# Redesigning a minibinder for ribosomal protein uL24

The target is large ribosomal subunit protein uL24.

Target sequence: MRNRVEQSPSSAGIKKGDQVRVMTGRDRGKTGRVLAVNPAKRTVMVEHANMIKRHTRANPSKNVKGGVLEKEGSMSISNILLLCPACNKGTRLGHKVLPDGTKERICRRCGNTLEK

Starting binder: SKEEAFDELEDLLELIIDKMKSPEERASAMSDMKDVEEAAEESGSPELIRMTKELVRKIRAAYRKYRNDPEALYRFVKREVREFLPRLKKLKAQ

This is the structural model for those sequences.
């Protein structure tokens, strides 16, 4: 049996609503709440980070007016760290298996739970 | 603060190791070398800046040397970062 049959927590460990810090790229140092997670692509959208302009294409034949919208673009989950609410520092995820067999995310720095 | 910059550099180097495990993320890890140097510069520590530039130079050379051997590249980067981190922590404690 392969050691990796269990899913790596790094791809499924970040959840919508988590507070995170962007560690690389033009948005390095920014913090924000996770708006969306795409586990299959290993991407996230972080509030106020990687802002992109989405251009709505004008099509006069169909009476479609063009416009510009700003929204958060996706970024690799590997470029962010979760902010531990207890430490108020970036942390890598750990896991603790509870007596009932469920897994709980923990902060590797302080050991406190990251579950609400 | 100086302490926060040291901590961020440590965290960033651990993220680089994780990226190097995955062949599809190695190019992204190499593009992050700019962020590694910038994090060191934010510390205001001339010695950390010098140490970090040397580390980045070694990683860039290893990327070229181990182009066709991703496991060798990963082991090299992991070792170099693991040797770097105690020196970073010692400097931070000054």
């Amino acid at each position: 049996m392969r050691n990796r049959v269990e899913q790596s927590p790094s791809s499924a460990g970040i959840k919508k609503g988590d507070q995170v810090r962007v560690m690389t790229g033009r948005d390095r140092g920014k913090t924000g709440r996770v708006l969306a997670v795409n586990p299959a692509k290993r991407t996230v959208m972080v509030e106020h980070a990687n802002m992109i302009k989405r251009h709505t294409r004008a099509n006069p034949s169909k009476n479609v007016k063009g416009g510009v919208l700003e929204k958060e673009g996706s970024m690799s989950i590997s470029n962010i760290l979760l902010l531990c609410p207890a430490c108020n520092k970036g942390t890598r995820l750990g896991h603790k298996v509870l007596p009932d067999g469920t897994k709980e995310r923990i902060c590797r720095r302080c050991g406190n739970t990251l579950e609400k | 603060s100086k302490e926060e910059a040291f901590d961020e550099l440590e965290d960033l180097l651990e993220l680089i190791i994780d990226k190097m495990k995955s062949p599809e993320e190695r190019a992204s890890a190499m593009s992050d070398m700019k962020d590694v140097e910038e994090a060191a510069e934010e510390s205001g520590s001339p010695e950390l800046i010098r140490m970090t530039k040397e580390l980045v130079r070694k990683i860039r050379a290893a990327y070229r040397k181990y182009r066709n051997d991703p496991e060798a590249l990963y082991r090299f980067v992991k070792r170099e970062v693991r040797e770097f981190l105690p020196r970073l922590k010692k400097l931070k404690a000054q």

All structures and binding effects here are computed rather than measured, so they may be mistaken.

## Trial 1

With p.Asp7Glu + p.Ser22Met + p.Glu24Ser, the binder is predicted to bind more tightly and becomes the reference, the design to beat. Its longer Glu7, on helix 1, keeps the salt bridge to target Lys89. Met22, in the binder's loop, newly grazes target Arg42 and Ser78, while position 24 stays out of contact. No single replacement can claim the gain.

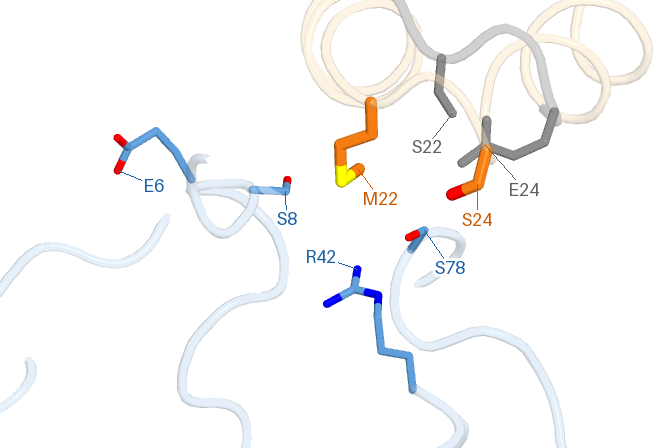
Binder p.Ser22Met + p.Glu24Ser near target Arg42 and Ser78, with old side chains gray, new ones orange and target residues blue. Throughout, dashed lines are the polar contacts of just the one model drawn; the text counts only contacts that most of the models share.

## Trial 2

The set p.Glu7Val + p.Glu8Lys + p.Glu14Asp + p.Asp35His is predicted to bind far more weakly. No reliable complex emerges, so only the old contacts offer clues. Three acids disappear, one paired with target Lys89 and two with target Arg28, which probably costs electrostatic attraction.

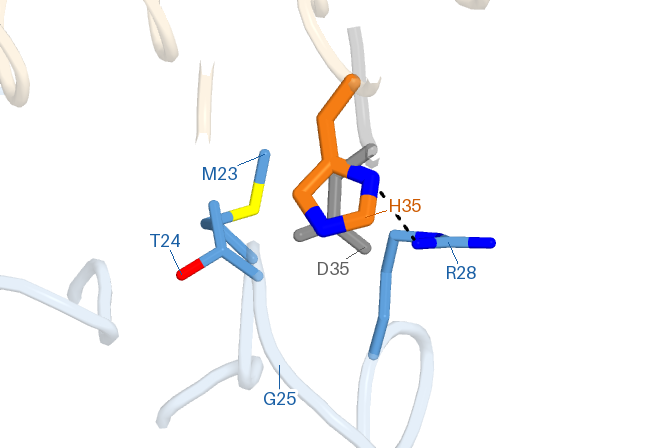
Binder p.Asp35His beside target Thr24, Gly25 and Arg28.

## Trial 3

For p.Glu7Arg + p.Asp18Lys + p.Ser28Ala, predicted binding is much weaker, and the binder's placement is uncertain. Its Glu7 and Asp18 pair with target Lys89 and Arg92 in the reference, so reversing both charges plausibly turns attraction into repulsion.

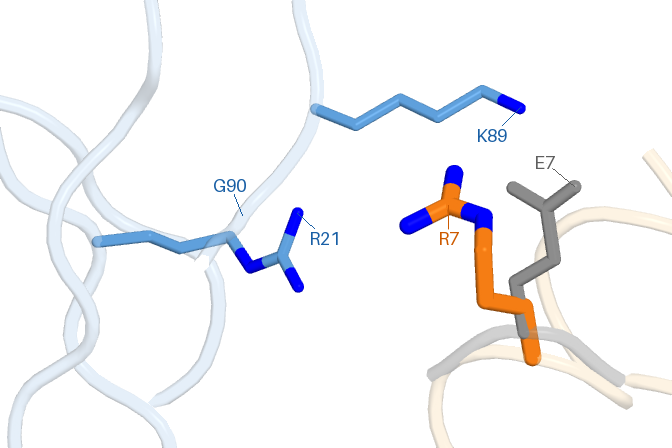
Binder p.Glu7Arg near target Arg21, Lys89 and Gly90.

## Trial 4

Combining p.Asp18Asn + p.Asp32Glu + p.Glu38Tyr gives far weaker predicted binding, without a dependable structure. Neutral asparagine and tyrosine cannot reproduce the salt bridges to target Arg92 and Arg28. The acid resting against target Thr24 also grows longer.

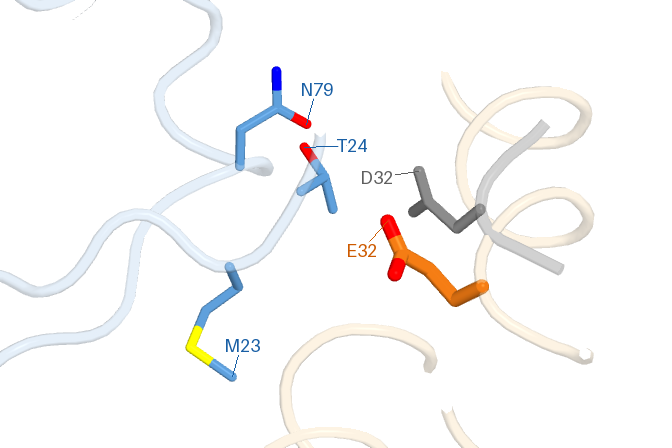
Binder p.Asp32Glu near target Met23, Thr24 and Asn79.

## Trial 5

The binder carrying p.Asp32Glu + p.Asp35Glu + p.Glu38Asp, all on helix 2, is predicted to bind far more weakly and finds no convincing position. Every charge is preserved, which suggests that reach matters. In the reference, binder Asp35 touches target Thr24, hydrogen-bonds to the Gly25 backbone and pairs with Arg28, an arrangement an extra methylene could upset.

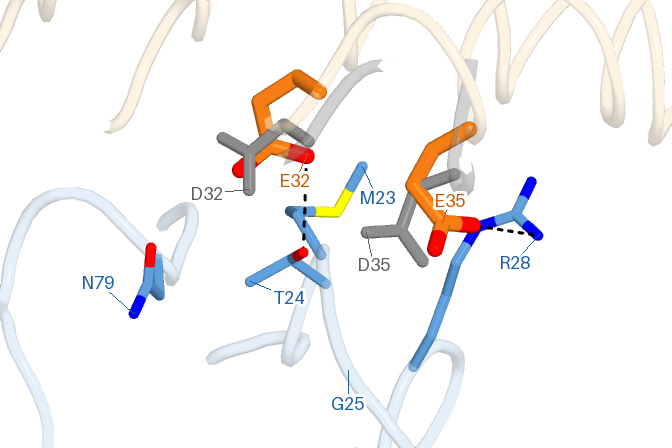
Binder p.Asp35Glu + p.Asp32Glu near target Thr24, Gly25 and Arg28.

## Trial 6

With p.Leu15Trp + p.Lys19Tyr + p.Met22Ile + p.Glu42Lys, predicted binding weakens sharply and no trustworthy complex forms. Large rings may fit poorly where binder Leu15 and Lys19 meet target Met23, Ser78 and Asn79. Another salt bridge partner of target Arg28 also turns positive.

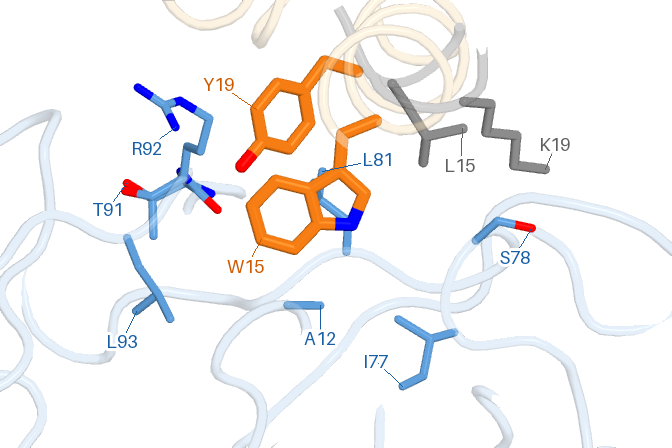
Binder p.Leu15Trp + p.Lys19Tyr near target Ser78, Leu81 and Arg92.

## Trial 7

The set p.Glu7Thr + p.Glu8Gln + p.Glu42Lys is predicted to bind much more weakly. Binder Thr7 loses target Lys89, Gln8 touches target Arg28 without a salt bridge, and Lys42 brings a like charge near that arginine. A new backbone hydrogen bond between binder Asp35 and target Arg28 apparently cannot compensate.

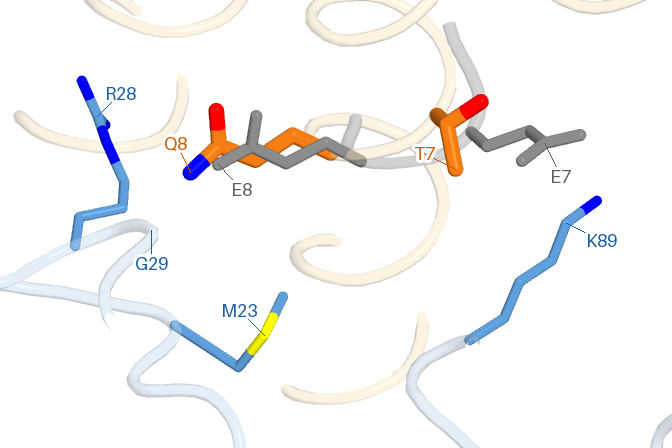
Binder p.Glu8Gln + p.Glu7Thr near target Arg28 and Lys89.

## Trial 8

Introducing p.Asp35Tyr + p.Glu38Asp + p.Glu42Ile weakens predicted binding. Binder Tyr35 lies against target Thr24, Gly25 and Arg28 but makes neither the old hydrogen bond nor the salt bridge. The shorter Asp38 only brushes target Arg28, and Ile42 loses contact. Packing alone seems a poor substitute for these polar links.

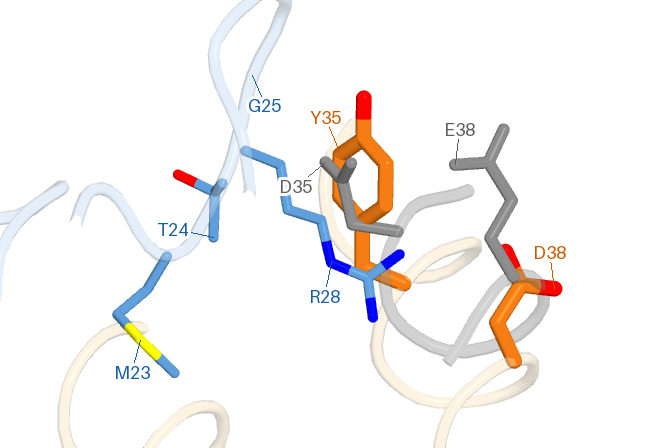
Binder p.Asp35Tyr + p.Glu38Asp beside target Thr24, Gly25 and Arg28.

## Trial 9

After p.Ser28Glu + p.Asp32Tyr + p.Glu38Arg + p.Ala39Asn, the binder is predicted to bind far more weakly, with its position unresolved. Its Arg38 could repel target Arg28, and its bulkier residues at 28 and 32 may crowd target Asn79 and Thr24.

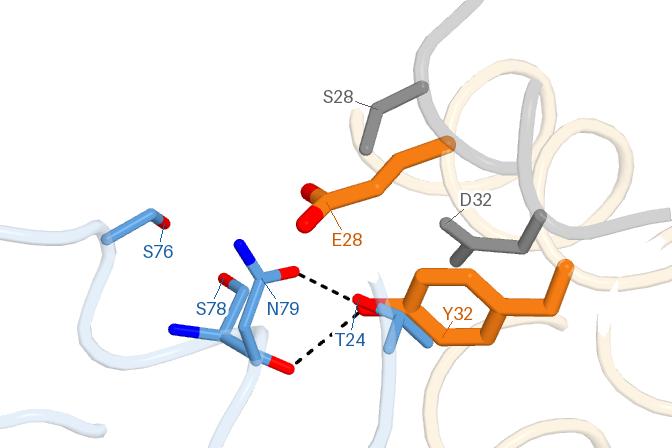
Binder p.Ser28Glu + p.Asp32Tyr near target Thr24 and Asn79.

## Trial 10

Tighter binding is predicted for p.Glu8Met + p.Leu15Met + p.Lys21Arg + p.Pro46Lys, which becomes the reference. Binder Met8 trades a salt bridge to target Arg28 for packing against both that residue and Met23, so flexible nonpolar contact may suit this spot. Binder Met15 retains target Met23 and Asn79, binder Arg21 skims target Gln7, and Lys46, on helix 3, makes no lasting contact.

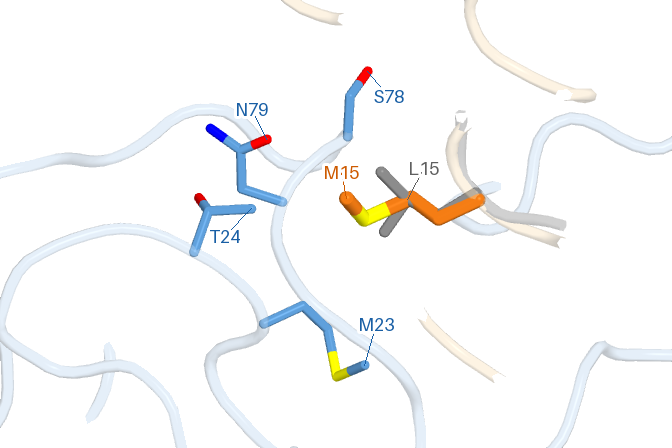
Binder p.Leu15Met near target Met23, Ser78 and Asn79.

## Trial 11

With p.Met15Leu + p.Arg21Lys + p.Asp35Glu, the binder is predicted to bind far more weakly and cannot be placed reliably. The first two replacements restore residues that earlier references tolerated. Suspicion therefore falls on binder Glu35, as in trial 5, which may overshoot the site at target Gly25 and Arg28.

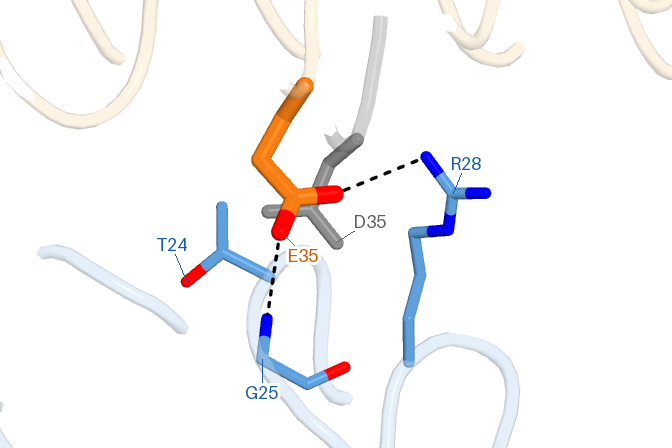
Binder p.Asp35Glu beside target Thr24, Gly25 and Arg28.

## Trial 12

The combination p.Glu14Val + p.Ser31Arg + p.Ala39Ile is predicted to bind more tightly and takes over as the reference. Binder Val14 exchanges a salt bridge for packing against target Arg92, and Ile39 meets target Arg28 more fully than alanine. Arginine's hydrocarbon stem can accept such nonpolar partners, a possible source of the gain. Binder Met15 also reaches target Leu81, while Arg31 makes no lasting contact.

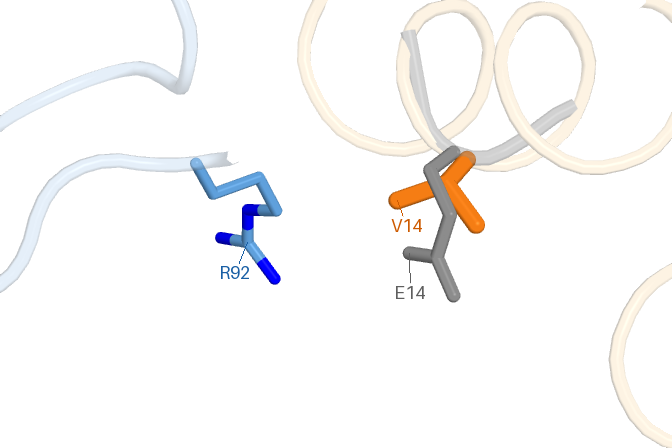
Binder p.Glu14Val beside target Arg92.

## Trial 13

Predicted binding is far weaker with p.Asp11Met + p.Asp32Leu + p.Ile39Leu + p.Glu42Asp. Binder Met11 adds contact with target Met23 and Gly90 but forfeits the Arg109 salt bridge, a plausible cost. Binder Leu32 settles against target Thr24, and positions 39 and 42 still engage target Arg28. Hydrogen bonds shift too: binder Lys19 switches from target Asn79 to Ser78, and Glu25 loses its own.

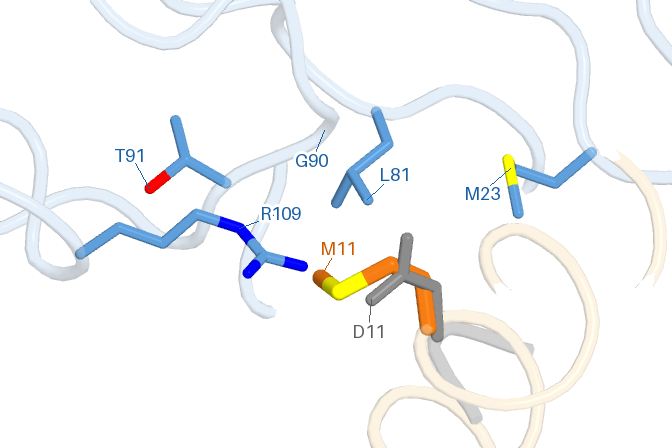
Binder p.Asp11Met near target Leu81, Gly90 and Arg109.

## Trial 14

The set p.Asp11Glu + p.Arg21Leu + p.Ser28His is predicted to bind more weakly. Binder Glu11 keeps the salt bridge to target Arg109, while Leu21 and His28 lose touch with target Arg4 and Asn79. Binder Met8 also slips off target Arg21. These small changes leave the cause unclear.

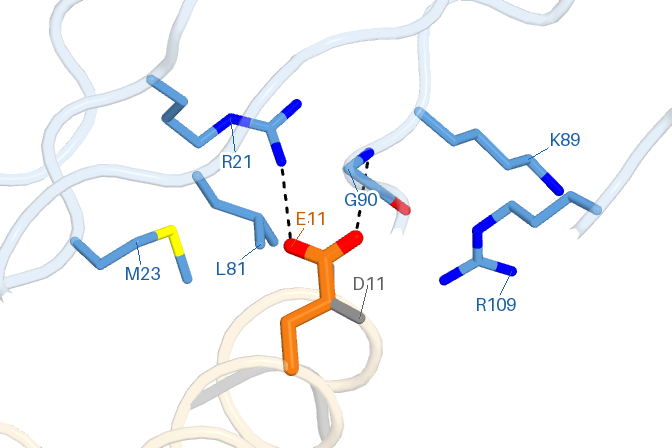
Binder p.Asp11Glu near target Leu81, Gly90 and Arg109.

## Trial 15

For p.Glu7Thr + p.Asp11Tyr + p.Val14Phe, the prediction is much weaker binding. Binder Tyr11 hydrogen-bonds to target Arg109 and the Gly90 backbone, but the salt bridges to Arg109 and Lys89 are gone. Binder Phe14 only grazes target Arg92, and positions 8, 12 and 15 lose some packing, suggesting that helix 1 sits less snugly.

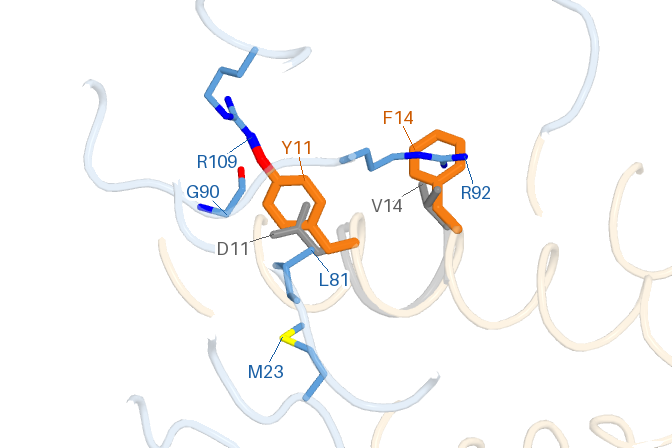
Binder p.Asp11Tyr + p.Val14Phe near target Gly90, Arg92 and Arg109.

## Trial 16

With p.Met8Phe + p.Met15Phe + p.Asp18Thr + p.Arg21Tyr, the binder is predicted to bind far more weakly. Both phenylalanines touch more of the target, while Tyr21 loses contact. Binder Thr18 gives up the salt bridge to target Arg92 and a hydrogen bond to Ser10, perhaps outweighing the added packing.

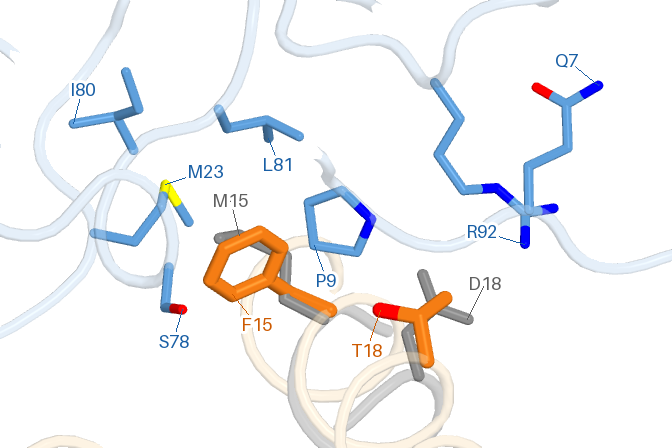
Binder p.Met15Phe + p.Asp18Thr near target Met23, Leu81 and Arg92.

## Trial 17

Predicted binding is about the same after p.Arg21Lys + p.Met22Ser + p.Glu25Met, and the reference stays. Binder positions 21 and 22 release target Arg4 and Gln7, Met25 drops the hydrogen bond to target Ser78, and Met8 gains target Gly29. The lost contacts appear dispensable.

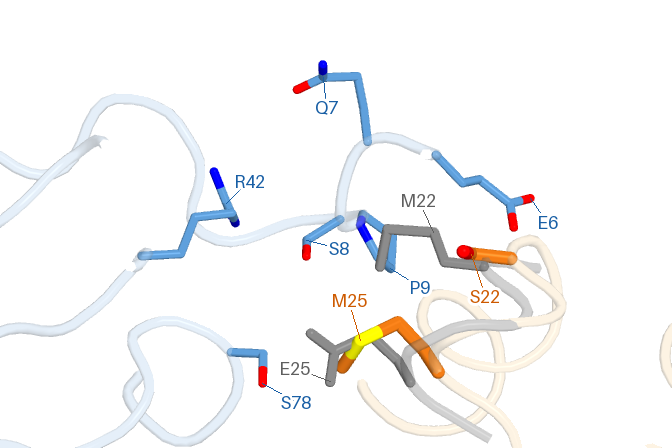
Binder p.Met22Ser + p.Glu25Met near target Gln7, Arg42 and Ser78.

## Trial 18

The set p.Leu12Phe + p.Arg21Val + p.Asp32Thr + p.Asp35Asn is predicted to bind much more weakly, and the binder shifts. Its Asn35 keeps only a hydrogen bond to target Arg28, suggesting that aspartate's charge matters alongside its size. Binder Thr32 loses contact, Phe12 adds target Arg28, and Val21 moves to target Gln7 and Ser8. New salt bridges from binder Glu10 and Asp11 apparently cannot make up the difference.

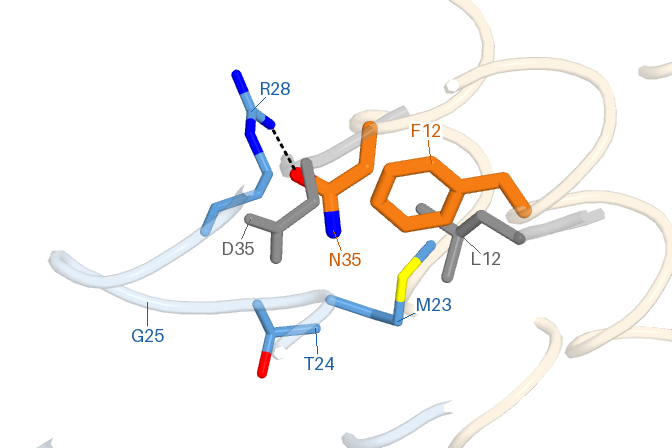
Binder p.Asp35Asn + p.Leu12Phe near target Met23, Gly25 and Arg28.

## Trial 19

With p.Val14Thr + p.Pro23Met + p.Glu42Leu, predicted binding is essentially unchanged, so the reference stands. Binder Met23 meets target Val5 and Gln7 and forms a backbone hydrogen bond with Glu6, which also pairs with binder Arg21. Meanwhile, binder Thr14 and Leu42 loosen their hold on target Arg92 and Arg28. Gains and losses may cancel, or both may be small.

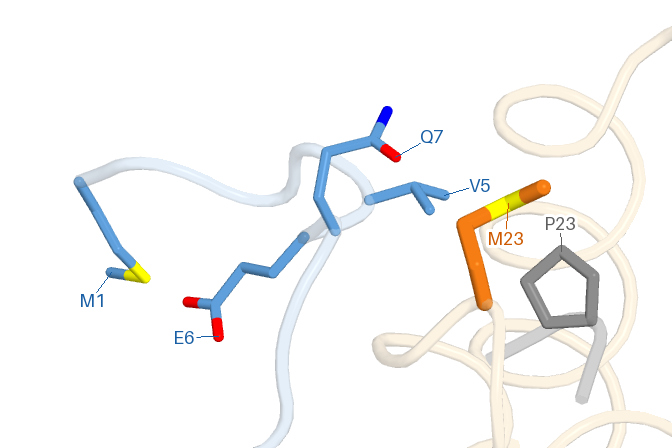
Binder p.Pro23Met near target Val5, Glu6 and Gln7.

## The final design

The best design comes from trial 12 and includes the replacements from trials 1 and 10. It has a confidently modelled interface and is predicted to bind far more tightly than the starting binder.

Final binder: SKEEAFEMLEDLLVMIIDKMRMPSERASAMRDMKDVEEIAEESGSKELIRMTKELVRKIRAAYRKYRNDPEALYRFVKREVREFLPRLKKLKAQ

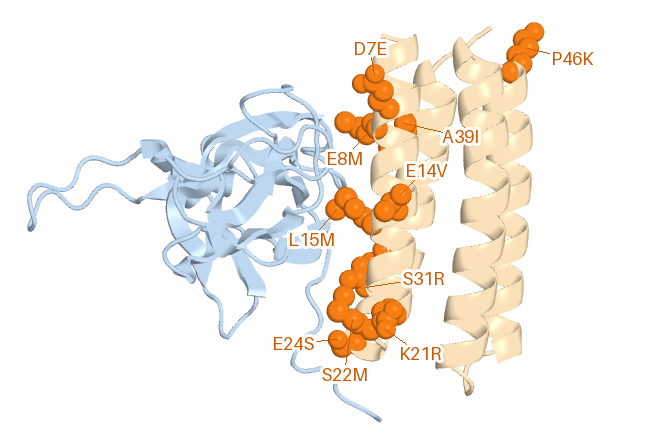
The final complex, with the target pale blue, the binder pale orange and side chains that differ from the start as orange spheres.

## What the target wants

The predictions favor acids facing the target's basic loops. On helix 1, binder Glu7, Asp11 and Asp18 pair with target Lys89, Arg109 and Arg92. On helix 2, Asp35 links target Gly25 and Arg28, supported by Glu38 and the possibly dispensable Glu42. Every trial altering Asp11, Asp18, Asp35 or Glu38 weakens predicted binding, although none tests a replacement alone.

Among these acids, the predictions favor moderately sized nonpolar residues: binder Met8, Leu12 and Met15 across the target's Arg21, Met23 and Leu81 patch, with Val14 and Ile39 against target Arg92 and Arg28. Binder Lys19 adds a hydrogen bond to target Asn79, while positions 21 to 25 look more forgiving.

The predictions argue against reversing interface acids, lengthening or neutralizing binder Asp35, and putting aromatic rings in the central interface, even when they add contacts.